Biochemist: The target is the bacterial type I restriction enzyme specificity protein MPN_089: MCKIVNLFRGEYITRKNTNKGTIPVILGGQEPAYYIDKYNHDGEVVVVSRSGASAGFVSYWNQKVFITDGFGYEGKRELITEKYLYYVLKNIEIDLSLMKRGAGVPHINVQALGRIKLSIPSVLKQQRIAGILDRFDDLCNDLTLELLAEIEARQKRYEYYRDKLLSF

The starting binder is a nanobody, numbered sequentially along its chain: EVQLVESGGGVVQPGGSLRLSCAASGFTISIVGLYWYRQAAGIERELIASITRSGETNYVDSVKGRFTISRDNSENTMYLQMNSLRAEDTGLYYCAANSFLRYIIGKQYWGQGTLVTVSS

Here is the predicted structure of the unmutated complex.
Amino acid sequence: MCKIVNLFRGEYITRKNTNKGTIPVILGGQEPAYYIDKYNHDGEVVVVSRSGASAGFVSYWNQKVFITDGFGYEGKRELITEKYLYYVLKNIEIDLSLMKRGAGVPHINVQALGRIKLSIPSVLKQQRIAGILDRFDDLCNDLTLELLAEIEARQKRYEYYRDKLLSF
Amino acid sequence: EVQLVESGGGVVQPGGSLRLSCAASGFTISIVGLYWYRQAAGIERELIASITRSGETNYVDSVKGRFTISRDNSENTMYLQMNSLRAEDTGLYYCAANSFLRYIIGKQYWGQGTLVTVSS
């Protein structure tokens, strides 16, 4: 892995020492921890969370972000695209989470991440594979949101009739 | 299908007010982050306001104090109240939503935009 990517290490910040803004702070999950007025990366990046319960979580960003407590990876030019890197790392996310070490707050060793062996086709094939996976990801997003909306609607209907039937 | 539809754009004089709406269908807005973007002619689309799932609002400095983002979960609609409008506020206004689903990239959904023109 380390031969085909450029590593960017996250920077320590505290919420108290930041100004509110629109830039997401990437800490350890899919949803930003909070929003500030500074960024330390702009463009495509794959983030692997370093510490805690979310250690090994893989996310993809293509915007201004502030990376904290994690590792940002950009593909080396003409070797690997960020989208292809994301899908490969996401596919082994469970294995990444099992790499965490430490008695207190577990964290992932950056050297262990660098030693991961990846199968790297041509950039053209990477783009084709990533394009196919993007279509499936879009379908899964659409379906998941629709199902969650349906579940909420059914729960509201249940609660309405339950309350009505228990009214005396 | 997941959709966002903006409305409420129009022509308004400087110092005037306008309220934009973004109606969502195919999902509930309570489970996404919501955003307003603005695109002036010849300029890249810029994020100007956001509201989180928990209701935290964020603004860029150029609109802070003049614009207010809000949402109404019962109507499944996001709003942008724009006050003290200036000529530089002229542009296409887009609503956007981002799903933060654990197993997928987190897709950003876009509306088609509504035009706001501030002119005398």

Where does it sit?

Structural biologist: All structures and outcomes here are computed predictions, not measurements. The nanobody's CDR1 and much of CDR3 lie along a helical stretch of the target from D137 to E152, where acidic residues surround L145. CDR3 also reaches target Y60, Y86 and the Q30 to P32 loop, while CDR2 meets target R15, K20, E31 and Y35.

Biochemist: Call the best design at each point the parent. What does I104F do?

Structural biologist: In CDR3, I104 rests against target D137, C140 and N141. The swap is predicted to be beneficial, and this mutant becomes the parent. Phenylalanine keeps D137 and C140 and adds no partner, so the contacts alone don't explain the gain.

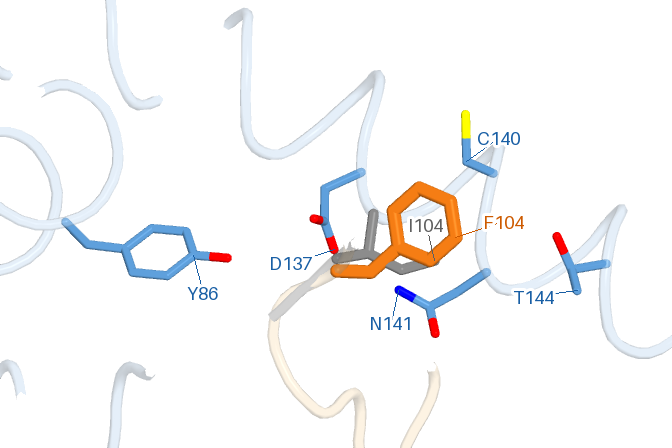
I104F, with the old side chain gray, the new one orange, and target Y86, D137, C140, N141 and T144 blue. Only one of the repeated predictions is pictured each time, with dashes for its possible hydrogen bonds; the discussion ignores those that don't recur across predictions.

Biochemist: What about K107P?

Structural biologist: This CDR3 lysine lies against target D138 and N141 and forms a salt bridge with D142. The mutant underperforms badly in silico and is dropped. It cannot be placed reliably on the target. Proline removes the positive charge and constrains the backbone, and either could be responsible.

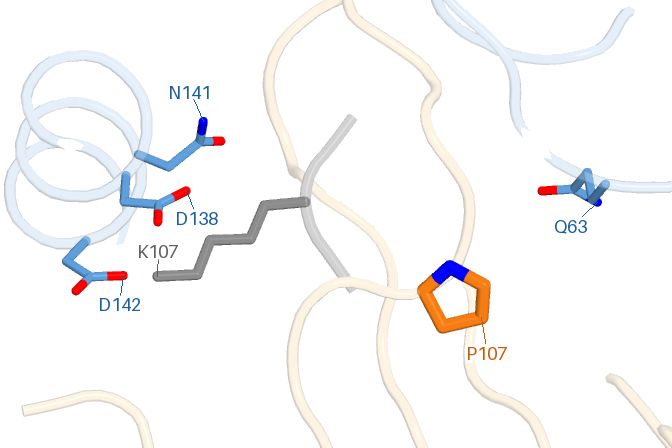
K107P laid onto the parent's pose, with target D138, N141 and D142.

Biochemist: And F104R?

Structural biologist: The parent's F104 touches target D137 and C140. Arginine is predicted to be deleterious, so phenylalanine stays. R104 gains a salt bridge to target D137 and hydrogen bonds to Y86 and T144, but binder I105 loses its hold on D137, and binder R102 leaves target F57. The new polar contacts may come at the expense of the loop's fit.

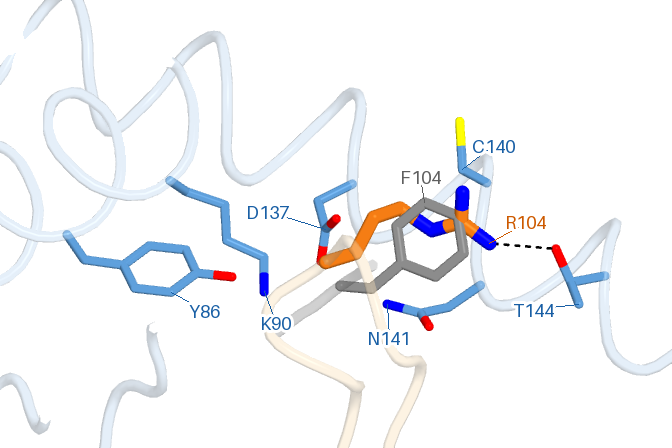
F104R beside target Y86, D137, C140 and T144.

Biochemist: How does Y59H fare?

Structural biologist: Y59, in CDR2, only grazes target G21 and T22. The swap is predicted to be neutral and isn't kept. Histidine makes the same glancing contacts, so the kind of ring probably matters little at this edge.

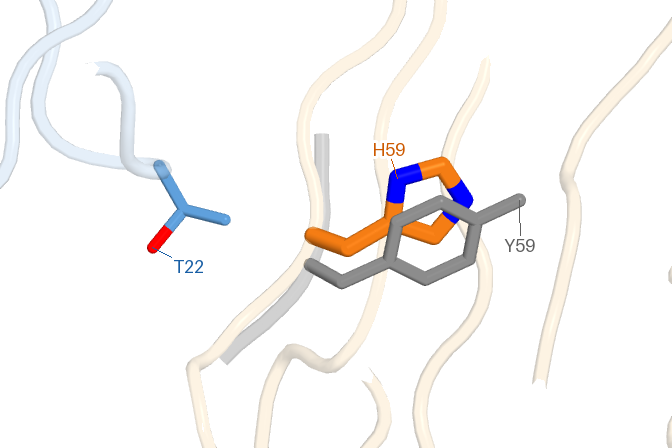
Y59H near target T22.

Biochemist: What happens with I31L in CDR1?

Structural biologist: I31 nestles against target L145 and L148. In silico the mutant matches the parent, which stays. Leucine keeps only L148, suggesting that a similar hydrophobic side chain can give up some packing here at little cost.

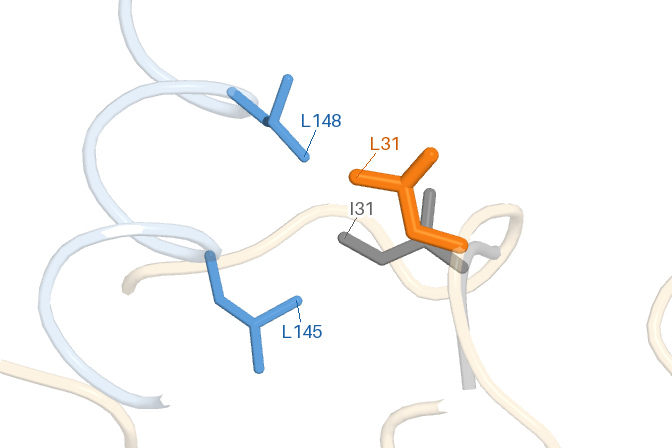
I31L with target L145 and L148.

Biochemist: And Y103F in CDR3?

Structural biologist: Y103 brushes target Y86 and K90. Removing its hydroxyl is predicted to be neutral, so the parent is unchanged. Phenylalanine just skims target K90 and D137, and neither ring seems to carry much of the interface.

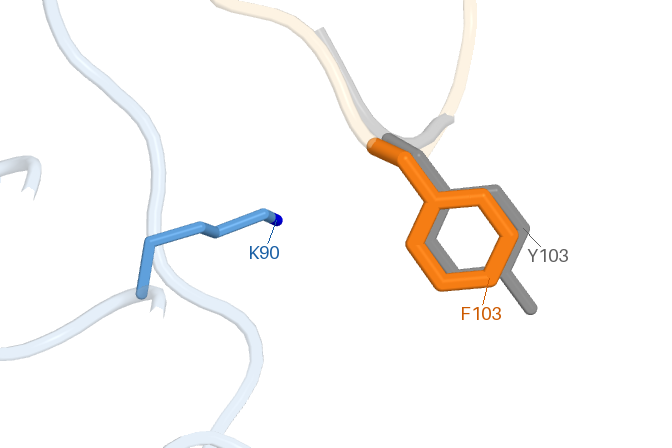
Y103F near target K90.

Biochemist: What does E56D do?

Structural biologist: In CDR2, E56 forms salt bridges with target R15 and K20 and also leans on K20. The mutant performs on a par with the parent in silico and is set aside. The shorter aspartate loses that packing but keeps both bridges, so charge probably counts for more than length.

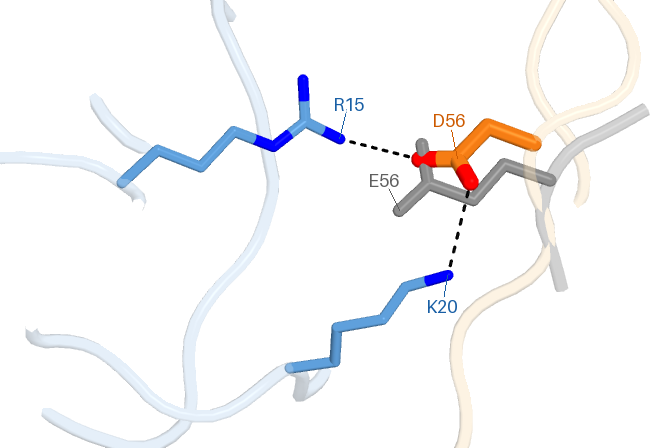
E56D with target R15 and K20.

Biochemist: What about L101D?

Structural biologist: L101, in CDR3, sits against target N141 and T144. Aspartate is predicted to be deleterious, and leucine stays. No dependable arrangement of the complex emerges. Plausibly, a short acidic side chain loses hydrophobic packing and is repelled by an already acidic helix.

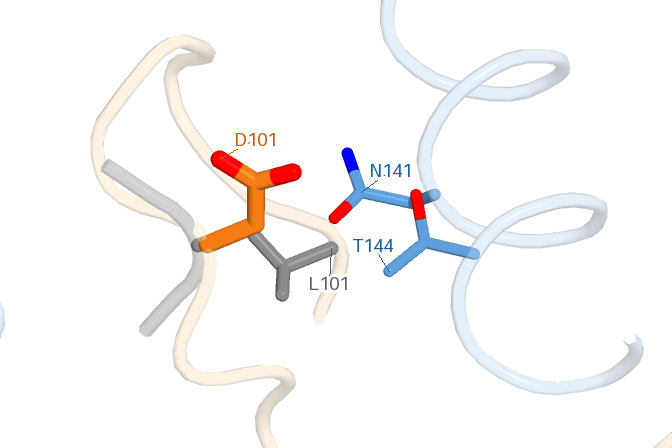
L101D with target N141 and T144.

Biochemist: How about F100Y next door?

Structural biologist: F100 covers target Q30, E31 and P32. The prediction is neutral, and the swap isn't carried forward. Tyrosine preserves those contacts and adds a hydrogen bond to target Y35. That bond may only repay the cost of taking the hydroxyl out of water.

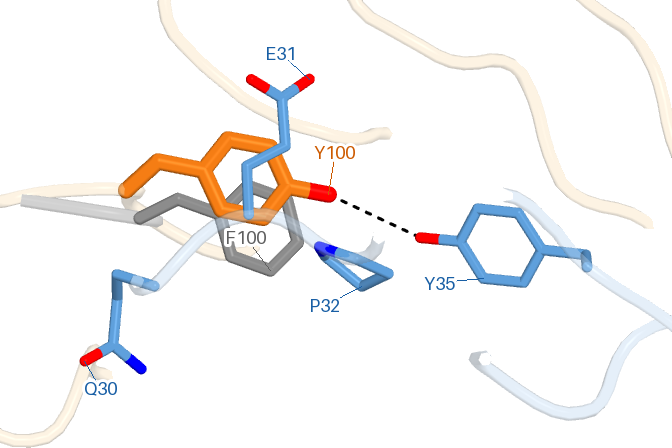
F100Y with target Q30, E31, P32 and Y35.

Biochemist: What does F104L give?

Structural biologist: F104 lies on target D137 and C140. Leucine comes out level in silico, so the parent keeps phenylalanine. L104 touches both residues plus target N141, just as the starting isoleucine does. An aromatic ring therefore seems unnecessary. The position may prefer a hydrophobic side chain without isoleucine's branch next to the backbone.

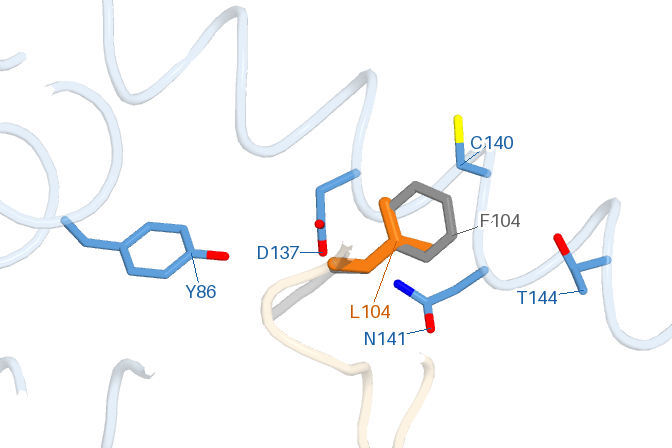
F104L beside target Y86, D137, C140, N141 and T144.

Biochemist: And F27L in CDR1?

Structural biologist: F27 presses on target L145. This swap is predicted to be neutral and is left behind. Leucine makes only faint contact with target L145 and A149, and binder I31 also loses L145. Perhaps that is tolerable because CDR3 covers the same target leucine.

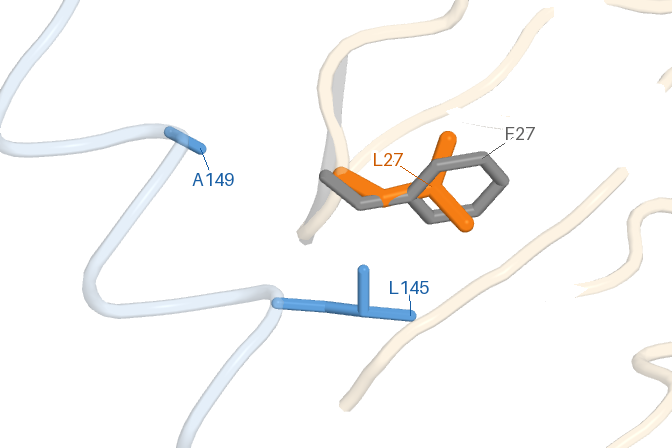
F27L with target L145 and A149.

Biochemist: What happens with R53F?

Structural biologist: R53, in CDR2, makes a salt bridge with target E31. The mutant underperforms in silico, so arginine remains. Phenylalanine still lies against E31 but cannot pair with its charge, which likely accounts for the loss.

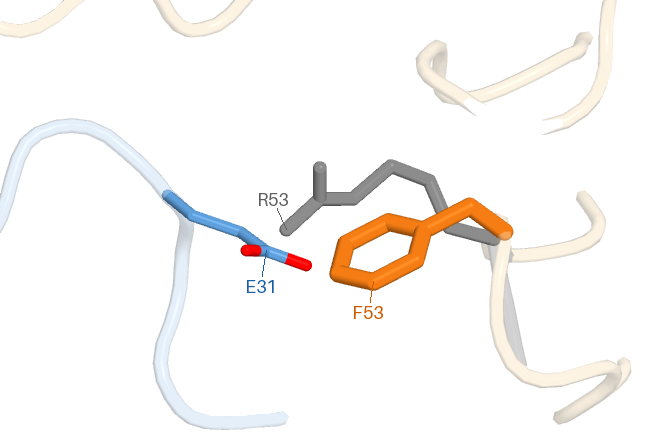
R53F beside target E31.

Biochemist: How does N98Q fare?

Structural biologist: N98, in CDR3, has no persistent contact with the target. The mutant outperforms the parent in silico and replaces it, now carrying N98Q/I104F. Glutamine has no lasting contact either, though binder V32 gains packing against target L145. The effect may be indirect, through the way the loops settle, but the contacts don't establish a cause.

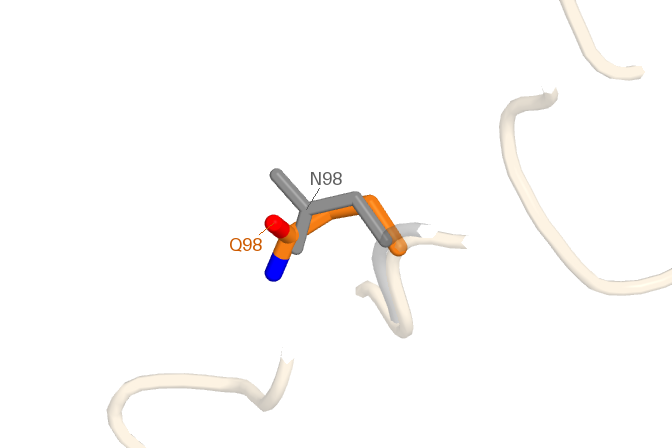
N98Q, with no target residue close enough to be drawn.

Biochemist: What about G106P?

Structural biologist: G106, in CDR3, lightly brushes target D137 and N141. Proline is predicted to be beneficial and joins the parent. Its ring fits against target Q30 and W61, and binder L101 gains target L145. Meanwhile binder V60 loses target T22, and binder I105 loses target Y87. Proline probably supplies packing surface that glycine lacks, and it may steady the loop in a suitable shape.

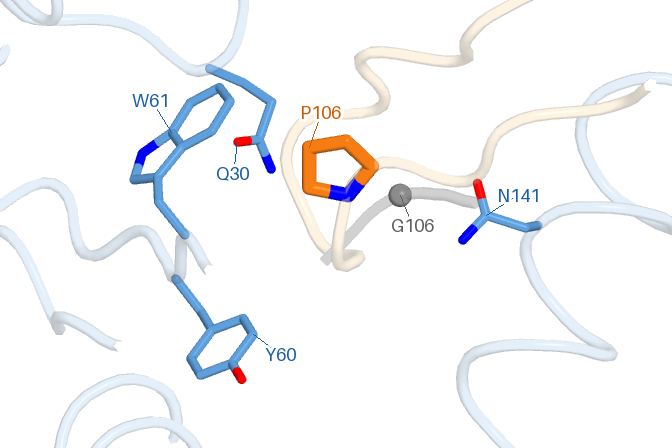
G106P with target Q30, Y60, W61 and N141.

Biochemist: And V32H?

Structural biologist: In this parent, V32 of CDR1 only just reaches target L145. Histidine underperforms in silico and isn't kept. It does settle against L145, but binder F27 loses that residue, and the hydrogen bonds from binder E1 to target E146 and binder S99 to target N141 disappear. The larger, more polar ring may be displacing its neighbours.

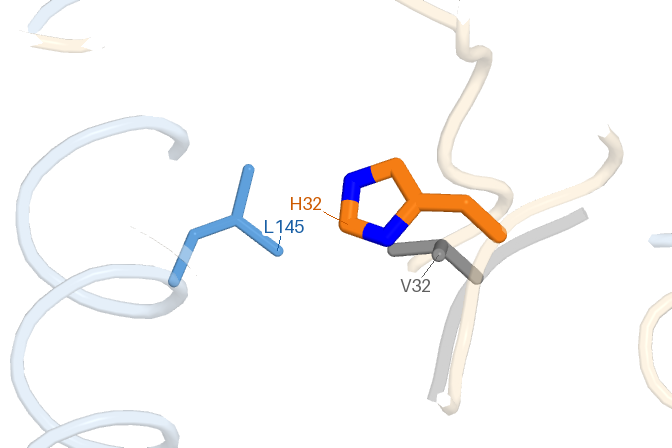
V32H beside target L145.

Biochemist: What does I105L do?

Structural biologist: I105, in CDR3, tucks among target Y60, K83, Y86 and D137, with backbone hydrogen bonds to D137 and N141. The swap is predicted to be neutral, leaving the parent as it is. Leucine reproduces all of those contacts, so this spot appears to accept either aliphatic shape.

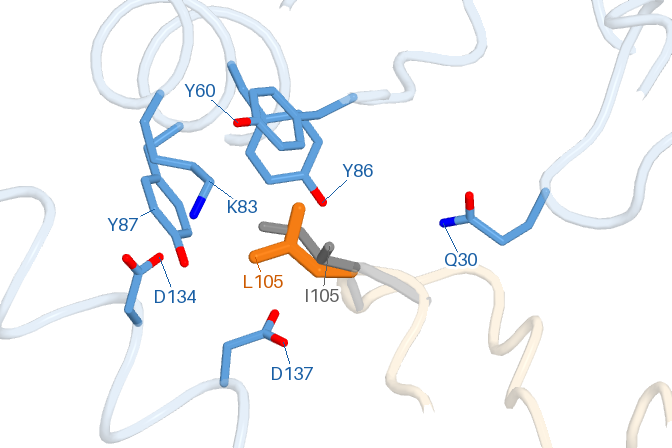
I105L among target Y60, K83, Y86, Y87 and D137.

Biochemist: How about L101S?

Structural biologist: L101 now rests on target N141, T144 and L145. Serine is predicted to be strongly deleterious and is rejected. It merely grazes target Q30, and binder R53, S99 and P106 lose their packing on target E31, L145 and W61, respectively. New contacts from binder V2 to target L145 and binder V60 to target T22 don't compensate. Since both aspartate and uncharged serine fall short, leucine's hydrophobic bulk is probably what matters.

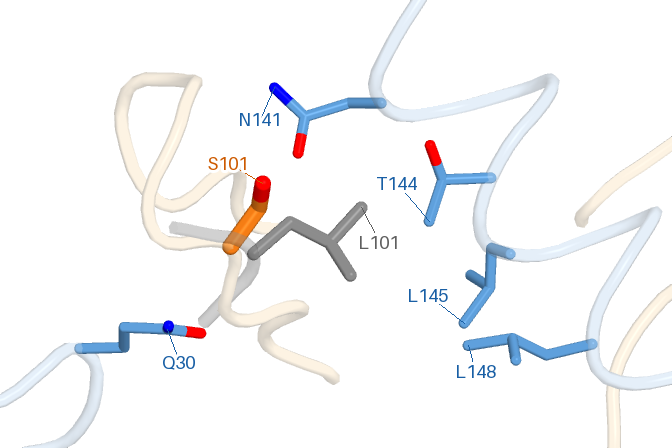
L101S with target Q30, N141, T144, L145 and L148.

Biochemist: Which design comes out best overall?

Structural biologist: The N98Q/I104F/G106P mutant: EVQLVESGGGVVQPGGSLRLSCAASGFTISIVGLYWYRQAAGIERELIASITRSGETNYVDSVKGRFTISRDNSENTMYLQMNSLRAEDTGLYYCAAQSFLRYFIPKQYWGQGTLVTVSS

It outperforms the starting nanobody by a wide margin in silico, although confidence in its predicted interface is only moderate.

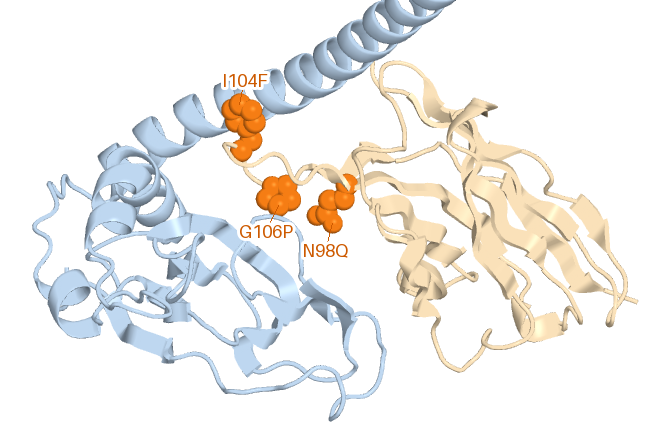
The whole final complex, with the target pale blue, the binder pale orange and the N98Q/I104F/G106P side chains as orange spheres.

Biochemist: So what does this target want from a binder?

Structural biologist: The predictions favor a CDR3 that lays hydrophobic side chains along the target's helical face. That means leucine at 101 against target N141, T144 and L145, phenylalanine or leucine at 104 against target D137 and C140, and isoleucine or leucine at 105 beside target Y60 and Y86. They also favor proline at 106 against target Q30 and W61, and glutamine at 98 for less clear reasons. Either phenylalanine or tyrosine serves at 100, over the target's Q30 loop.

Around that core, the favored designs pair charges: binder K107 with target D138 and D142, binder R53 with target E31, and either acidic residue at 56 with target R15. Binder positions 27, 31, 59 and 103 tolerate the modest swaps examined.

The predictions argue against small polar or acidic residues at 101, arginine at 104, histidine at 32, phenylalanine at 53 and proline at 107. As positions 32 and 104 suggest, a new contact is worth little if neighbouring residues lose theirs.